The target was a TetR/AcrR family transcriptional regulator from Rhodobacterales.

Target sequence: MNERSFSTGTRMAQANISEPPVQPDHRSVEILDGVRRAFSEKGFDGASMQDLARSCGMSVGNFYRYFPSKAAIVAALILRDLAEMEQSFRAILASDDPLSGLRATVRFRVSEASCIGEGQLWAEITAAALRKAEISAVTTHMEHEIVGYLTAIFAKVKGIDPEAARDRYYPQAMLIIMLVKSASMHPAENSVTQTRLTDLLLRTIDRTIDDVAADDLKGRTYA

Starting nanobody sequence: EVQLVESGGGLVQPGRSLTLSCAASGFTYSDIWSGWYRQAPGKQRELVAAIDDGKTEYADSVKGRFTISRDNAKNSIYLQMNSLRPEDTALYYCAIVAFPRILGYRVFLDEYWGQGTQVTVSS

In silico complex, binder last:
Amino acid sequence: MNERSFSTGTRMAQANISEPPVQPDHRSVEILDGVRRAFSEKGFDGASMQDLARSCGMSVGNFYRYFPSKAAIVAALILRDLAEMEQSFRAILASDDPLSGLRATVRFRVSEASCIGEGQLWAEITAAALRKAEISAVTTHMEHEIVGYLTAIFAKVKGIDPEAARDRYYPQAMLIIMLVKSASMHPAENSVTQTRLTDLLLRTIDRTIDDVAADDLKGRTYA
Amino acid sequence: EVQLVESGGGLVQPGRSLTLSCAASGFTYSDIWSGWYRQAPGKQRELVAAIDDGKTEYADSVKGRFTISRDNAKNSIYLQMNSLRPEDTALYYCAIVAFPRILGYRVFLDEYWGQGTQVTVSS
């Protein structure tokens, strides 16, 4: 906690009134990155709370103030991811061509899912969710929020009520989520076959989006 | 963006009082831990006072002399410092740790710090 540099031989390294002693967004990112590093190195189950505290540069007691359990850590990681996703989806909703923005965001997510550290961690969290109700509750909440973002985009594109879009397009939204998640858990390779697999996955997602765009809203008018 | 701005520091004589204020802007969370820290020249930063869910905590060196409070309507955190001593001389800064509730659980989101306000106690 108190690893911030306030006193050195420079103006920036000494505590002073004119400059912040800590950059808040860097400190918060540093804490969560330390957690991710420890999980990547030791596994989700293998990393003790002491390991996690050490990776974050904190005493164990101070670490427990931020994270009383591994479920709380998972919730914090998810909340951070959701906050970043919300910004992206808000920009898509504000654009003149939301489907083009959605396709671009999906391509970025599939590329990000190829990061070895992220894919392994989320596979381990997914497995833990099968065993632990508190982790399952948090991961289910994440999926619920992402479905909400996707179906809100579909609602705008189709000109229908958000709840109607959620009801009608839940399967398409969920399929997109499942395919992106599966890509993150599949080992990355430097092969023509892996490139072809990734292309097929992206085309399948694009076809799913195309199906929403082409859907005929027969017989009912939604607000 | 979230900003914390401290005010109320200055030069005072021993035995006098000061009130430090920390105004938070861009902040929408109600479940927070709030604290005042200080750092004297050549010393490590130390927690002086904290308030979390109505419960207060104080460093031993300031108990009975300092009082932390929070005004949710003004989105502000205060440190009332009475009976000031030369050893209270330090850069004081406020900090907030946001713990929004998700499914009833308090969940770490972010940690925010002010730039600090200087308190100097000397005759």

All structures and changes in binding described here were predicted by computation, and none was confirmed by measurement.

The first mutant carried L109->I in CDR3 (residues are numbered sequentially along each chain). With this edit, recognition of the target was predicted to deteriorate. The leucine had rested against L79 in one of the target's helices, whereas the isoleucine mutant could not be placed reliably. Isoleucine is equally large but branches nearer the backbone, so local shape may have mattered, although no contact showed how. The starting nanobody remained the best design so far.

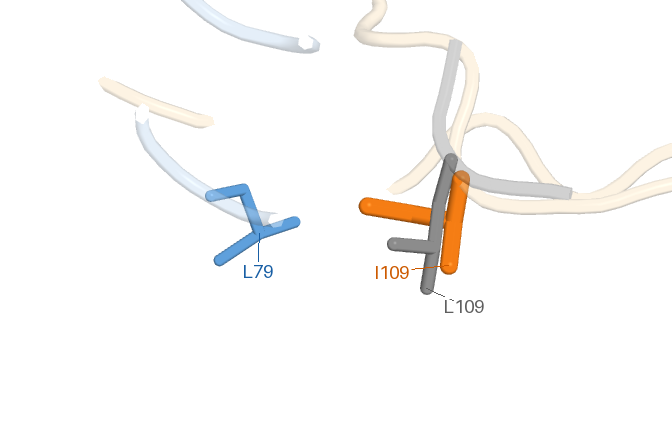
The L109->I edit beside target L79, with the old side chain in gray, the new one in orange and the target in blue. Only one of the repeated predictions is pictured each time, with dashes for its possible hydrogen bonds; the description keeps to bonds found in a majority of the models.

The second mutant combined V97->L, Y105->I and L109->V, all in CDR3. Its predicted affinity was improved. Binder V97 had touched target Y66, and the longer leucine reached R65 as well. Binder Y105 had only grazed target E134, while isoleucine settled against A72, a small nonpolar partner. Valine at 109 kept the contact with target L79, so branching near the backbone was not in itself an obstacle there. Better hydrophobic packing was a plausible cause, but the binding pose also moved, and no single edit could take the credit. All three were carried forward.

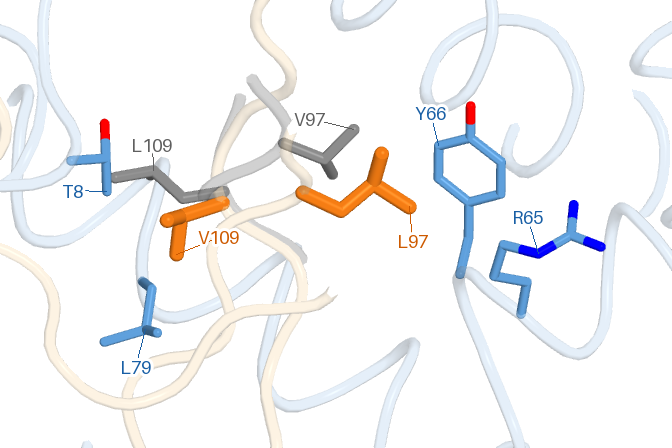
The L109->V and V97->L edits with target R65, Y66 and L79.

The next mutant joined Y29->N and W33->D in CDR1 with I105->L in CDR3. Modelled binding worsened greatly. Binder Y29 had made no lasting contact, but W33 had lain against target R65 and I105 against target A72. The mutant gave no dependable structure of the complex. Losing the broad tryptophan ring or reshaping residue 105 might have been responsible, as might a change in the fold of CDR1. None of these edits was kept.

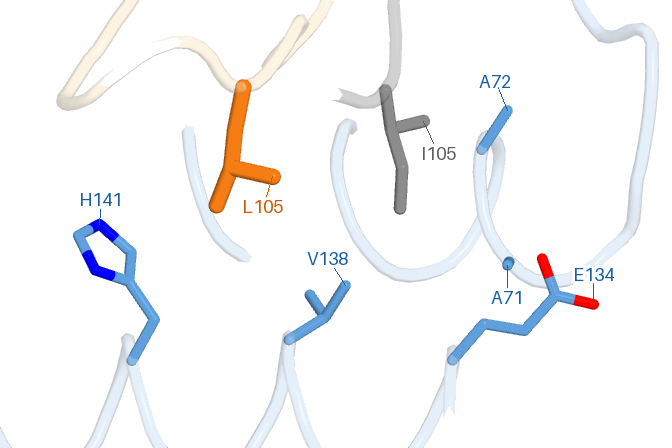
The I105->L edit, laid onto the earlier design's pose, near target A71, A72, E134, V138 and H141.

Another mutant made the single CDR3 edit F108->S. Recognition of the target was expected to deteriorate sharply. The phenylalanine had nestled against target S28, Y66 and F67, and with serine the binder's position became uncertain. A small hydroxyl side chain offers little surface to aromatic neighbors, which suggested that the ring had served as an anchor. F108 stayed.

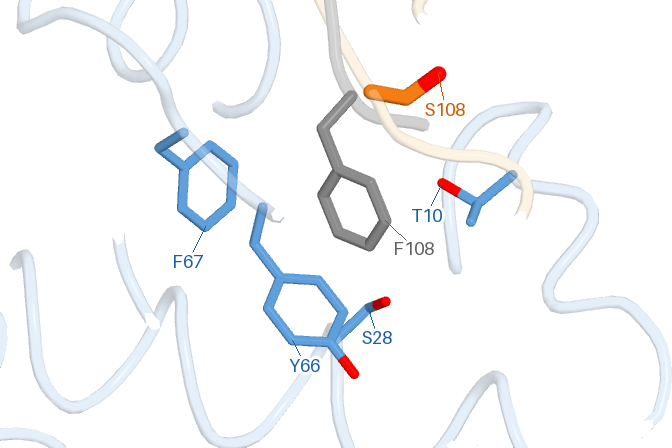
The F108->S edit with target S28, Y66 and F67.

Further along CDR3 came E111->H. Computed affinity was compromised. The glutamate had leaned on target R27 and Y66, forming a salt bridge with the first and a hydrogen bond with the second. In a shifted pose, histidine preserved the packing and the hydrogen bond but lost the salt bridge. The negative charge facing the arginine therefore seemed to be the valuable feature, and glutamate was retained.

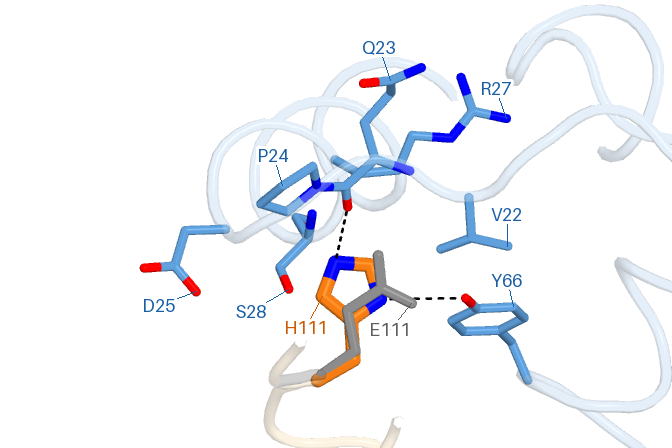
The E111->H edit, with the old binder laid onto the new pose, near target P24, D25, R27, S28 and Y66.

The sixth mutant carried E57->T in CDR2 together with L97->F and Y112->F in CDR3. Predicted binding became far worse. Binder E57 and Y112 had only brushed target R65 and P24, respectively, whereas L97 had sat against both R65 and Y66. Crowding by a rigid ring at 97 was one possible explanation, but no trustworthy pose emerged and the edits could not be separated. The best design so far was unchanged.

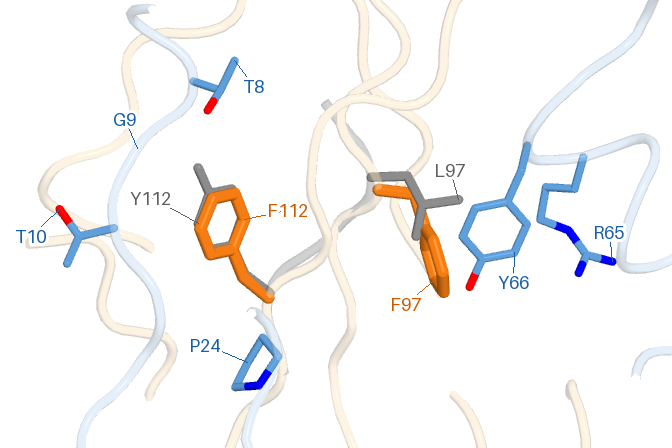
The L97->F and Y112->F edits, laid onto the earlier design's pose, with target P24, R65 and Y66.

The following mutant had L103->I, in the middle of CDR3. Recognition of the target was predicted to improve. Leucine had met target A137 and H141, a helical turn apart. Isoleucine kept both and added V138 as the binder adjusted its position. Since the two side chains are isomers, the gain probably came from shape, acting either on packing or on the conformation of the loop. This mutant became the best design so far.

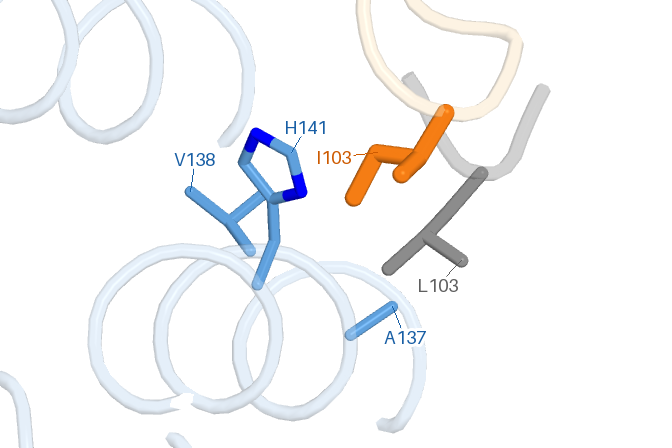
The L103->I edit with target A137, V138 and H141.

Position 109 was varied again with V109->H. Expected affinity was essentially unaltered. Like valine, histidine lay against target L79, and it added a hydrogen bond to target R80 involving the backbone. The pose moved, bringing binder V107 onto L79 too. These additions yielded no net benefit, perhaps because stripping water from a polar ring has its own cost. Valine was kept.

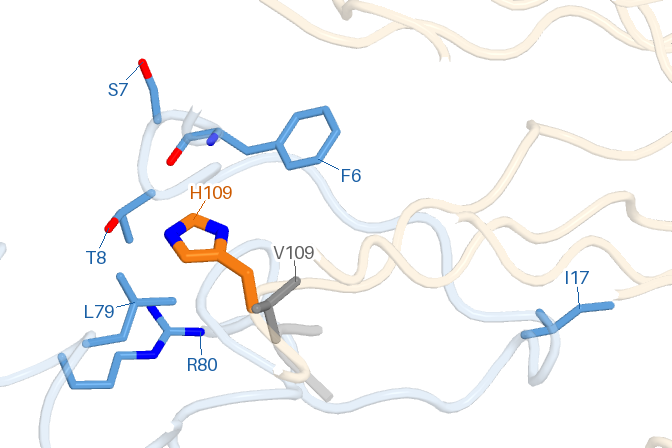
The V109->H edit with nearby target residues, including L79 and R80.

The ninth mutant introduced P100->Q in CDR3. Computed binding improved. Proline had had no consistent partner on the target, while glutamine, in a changed pose, reached L79. Although its tip is polar, glutamine has methylene groups that can lie along a leucine. Removing proline also frees the backbone, so either the contact or a more relaxed loop might have helped. Q100 joined the best design so far.

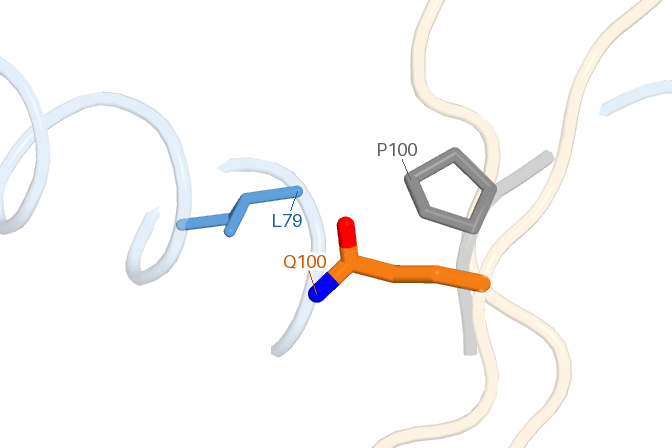
The P100->Q edit beside target L79.

Next, W33->E in CDR1 was combined with F108->L and V109->Y in CDR3. Recognition of the target was predicted to deteriorate severely. Binder E33 gained a salt bridge with target R65. However, F108 had by then spanned target S28, I31, Y66 and F67, and leucine held only the aromatic pair. Tyrosine at 109 scarcely reached target L79, on which valine had rested.

The binder also moved. Its L47 met target R65, and its E111 met target H26 and the backbone of R27 while giving up the hydrogen bond to Y66. Binder I103 parted from target V138. The losses apparently outweighed the new contacts, and all three edits were dropped.

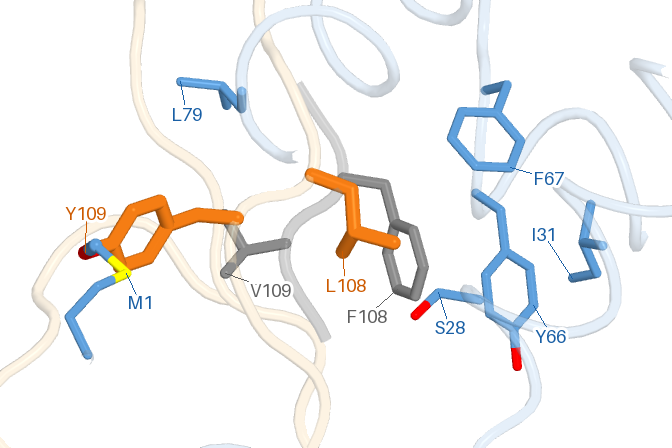
The F108->L and V109->Y edits with target S28, I31, Y66, F67 and L79.

The eleventh mutant carried I102->V, I103->V and F108->G in CDR3. Its modelled affinity was compromised. Both valines preserved the contacts of the isoleucines, and V102 added target A75. Glycine surrendered all of the ring's packing but formed a backbone-to-backbone hydrogen bond with target Y66. Meanwhile, in the altered pose, binder V107 left target A75 for F67 and A72. The missing ring was the likeliest cause of the decline, and this rearrangement may explain why it was milder than with F108->S. These edits were not carried forward.

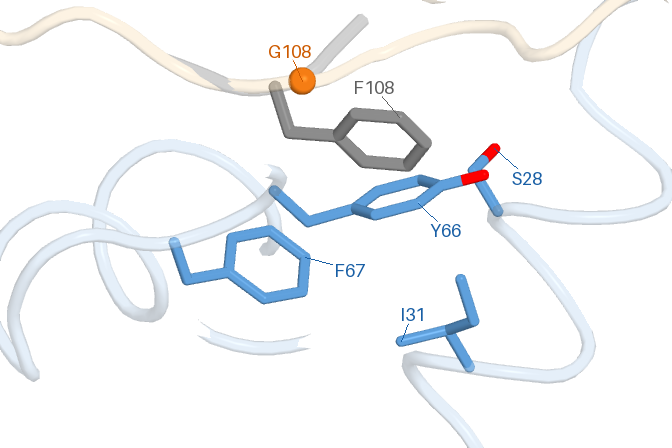
The F108->G edit with target S28, I31, Y66 and F67.

In CDR1, W33->R was then tried alone. Predicted binding held about level. Like tryptophan, the arginine lay against target R65, although this put two positive charges close together. The pose changed, separating binder L97 from R65 and binder Q100 from target L79. Arginines can stack on each other, but the contacts did not explain why these losses were tolerated. W33 remained.

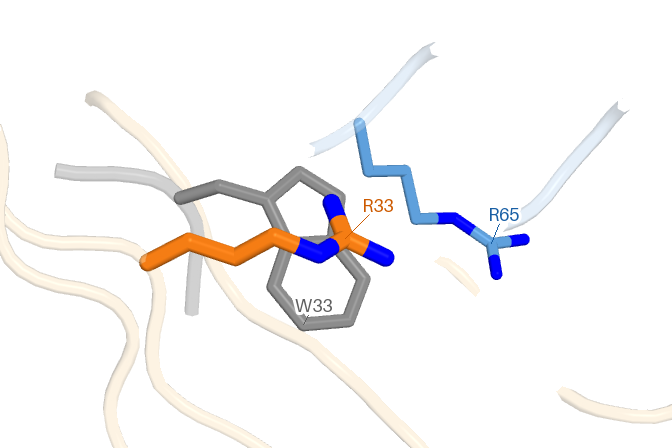
The W33->R edit beside target R65.

A further mutant isolated I102->V in CDR3. Recognition of the target was expected to continue much as before. Isoleucine had bridged target L79 and H141, whereas valine, one carbon smaller, touched only H141 after the binder resettled. The reach from this position to L79 thus appeared dispensable. The best design so far kept I102.

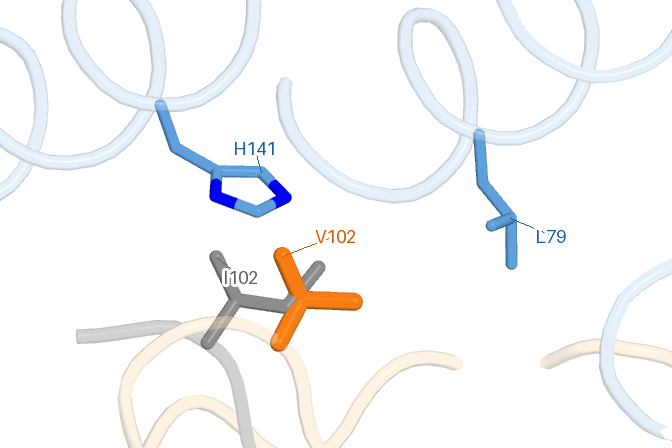
The I102->V edit with target L79 and H141.

At the neighboring position came I103->T. Computed affinity was roughly unaltered. With a shift in pose, threonine kept target A137 but let go of V138 and H141. This argued against the V138 contact as the whole reason for the earlier gain from L103->I. Threonine and isoleucine both branch at the beta carbon, unlike leucine, and that shared shape may have suited the loop. Isoleucine stayed in place.

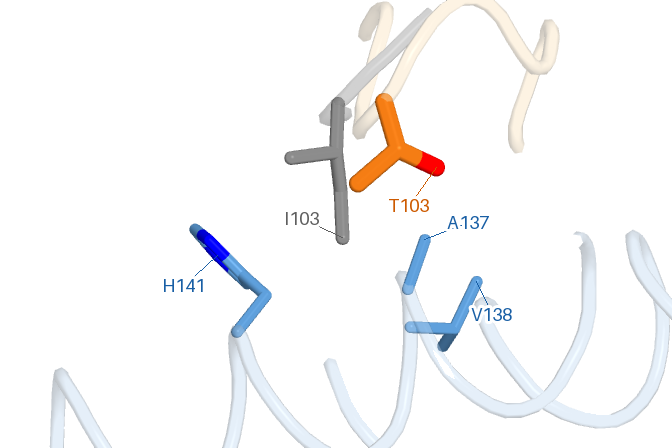
The I103->T edit with target A137, V138 and H141.

The fifteenth mutant carried L97->Y near the start of CDR3. Modelled binding worsened greatly. Tyrosine maintained leucine's contacts with target R65 and Y66 and even added a hydrogen bond to Y66. Yet the binder was displaced, and its I103 lost touch with target V138. The contacts alone did not account for so large a drop, but an aromatic ring may have been too bulky here, in keeping with the mutant that contained L97->F. Leucine was retained.

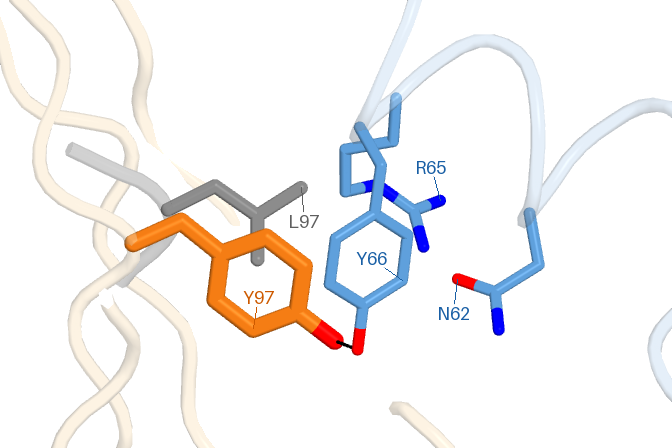
The L97->Y edit with target N62, R65 and Y66.

The best design overall was the ninth mutant, which had accumulated V97->L, P100->Q, L103->I, Y105->I and L109->V. It was predicted to bind far better than the starting nanobody, and its interface was modelled with confidence.

Final sequence: EVQLVESGGGLVQPGRSLTLSCAASGFTYSDIWSGWYRQAPGKQRELVAAIDDGKTEYADSVKGRFTISRDNAKNSIYLQMNSLRPEDTALYYCAILAFQRIIGIRVFVDEYWGQGTQVTVSS

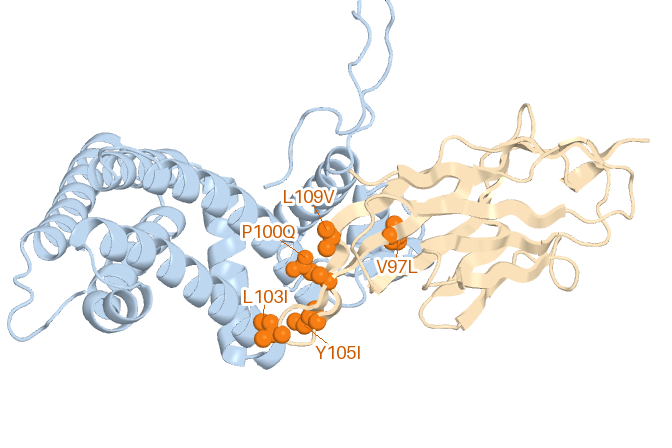
The whole final complex, with the target in pale blue, the binder in pale orange and the side chains that differ from the start as orange spheres.

Taken together, the predictions favored a binder that laid a largely hydrophobic CDR3 across the target's helices. Single edits gave the clearest support to an aromatic ring at binder 108, against target S28, I31, Y66 and F67, and to a negative charge at binder 111, facing target R27. Around target R65 and Y66, the favored arrangement was a medium aliphatic side chain at binder 97, accompanied by F99 on Y66 and W33 on R65. Binder E57 also formed a salt bridge with R65, though its contribution was never isolated.

Elsewhere on the binder, the predictions preferred glutamine to proline at 100, beside target L79, and isoleucine to leucine at 103, beside target A137, V138 and H141. Aliphatic residues at binder 102, 105, 107 and 109 covered the target helix from A72 to L79. There was room for arginine at 33, valine at 102, threonine at 103 or histidine at 109, each without clear gain. The predictions argued against shrinking F108, removing the charge of E111, putting an aromatic ring at 97 and, at least in the starting nanobody, using isoleucine at 109. Acidic residues at 33 appeared only in combinations that fared badly, and an added hydrogen bond or salt bridge was no guarantee of stronger predicted binding.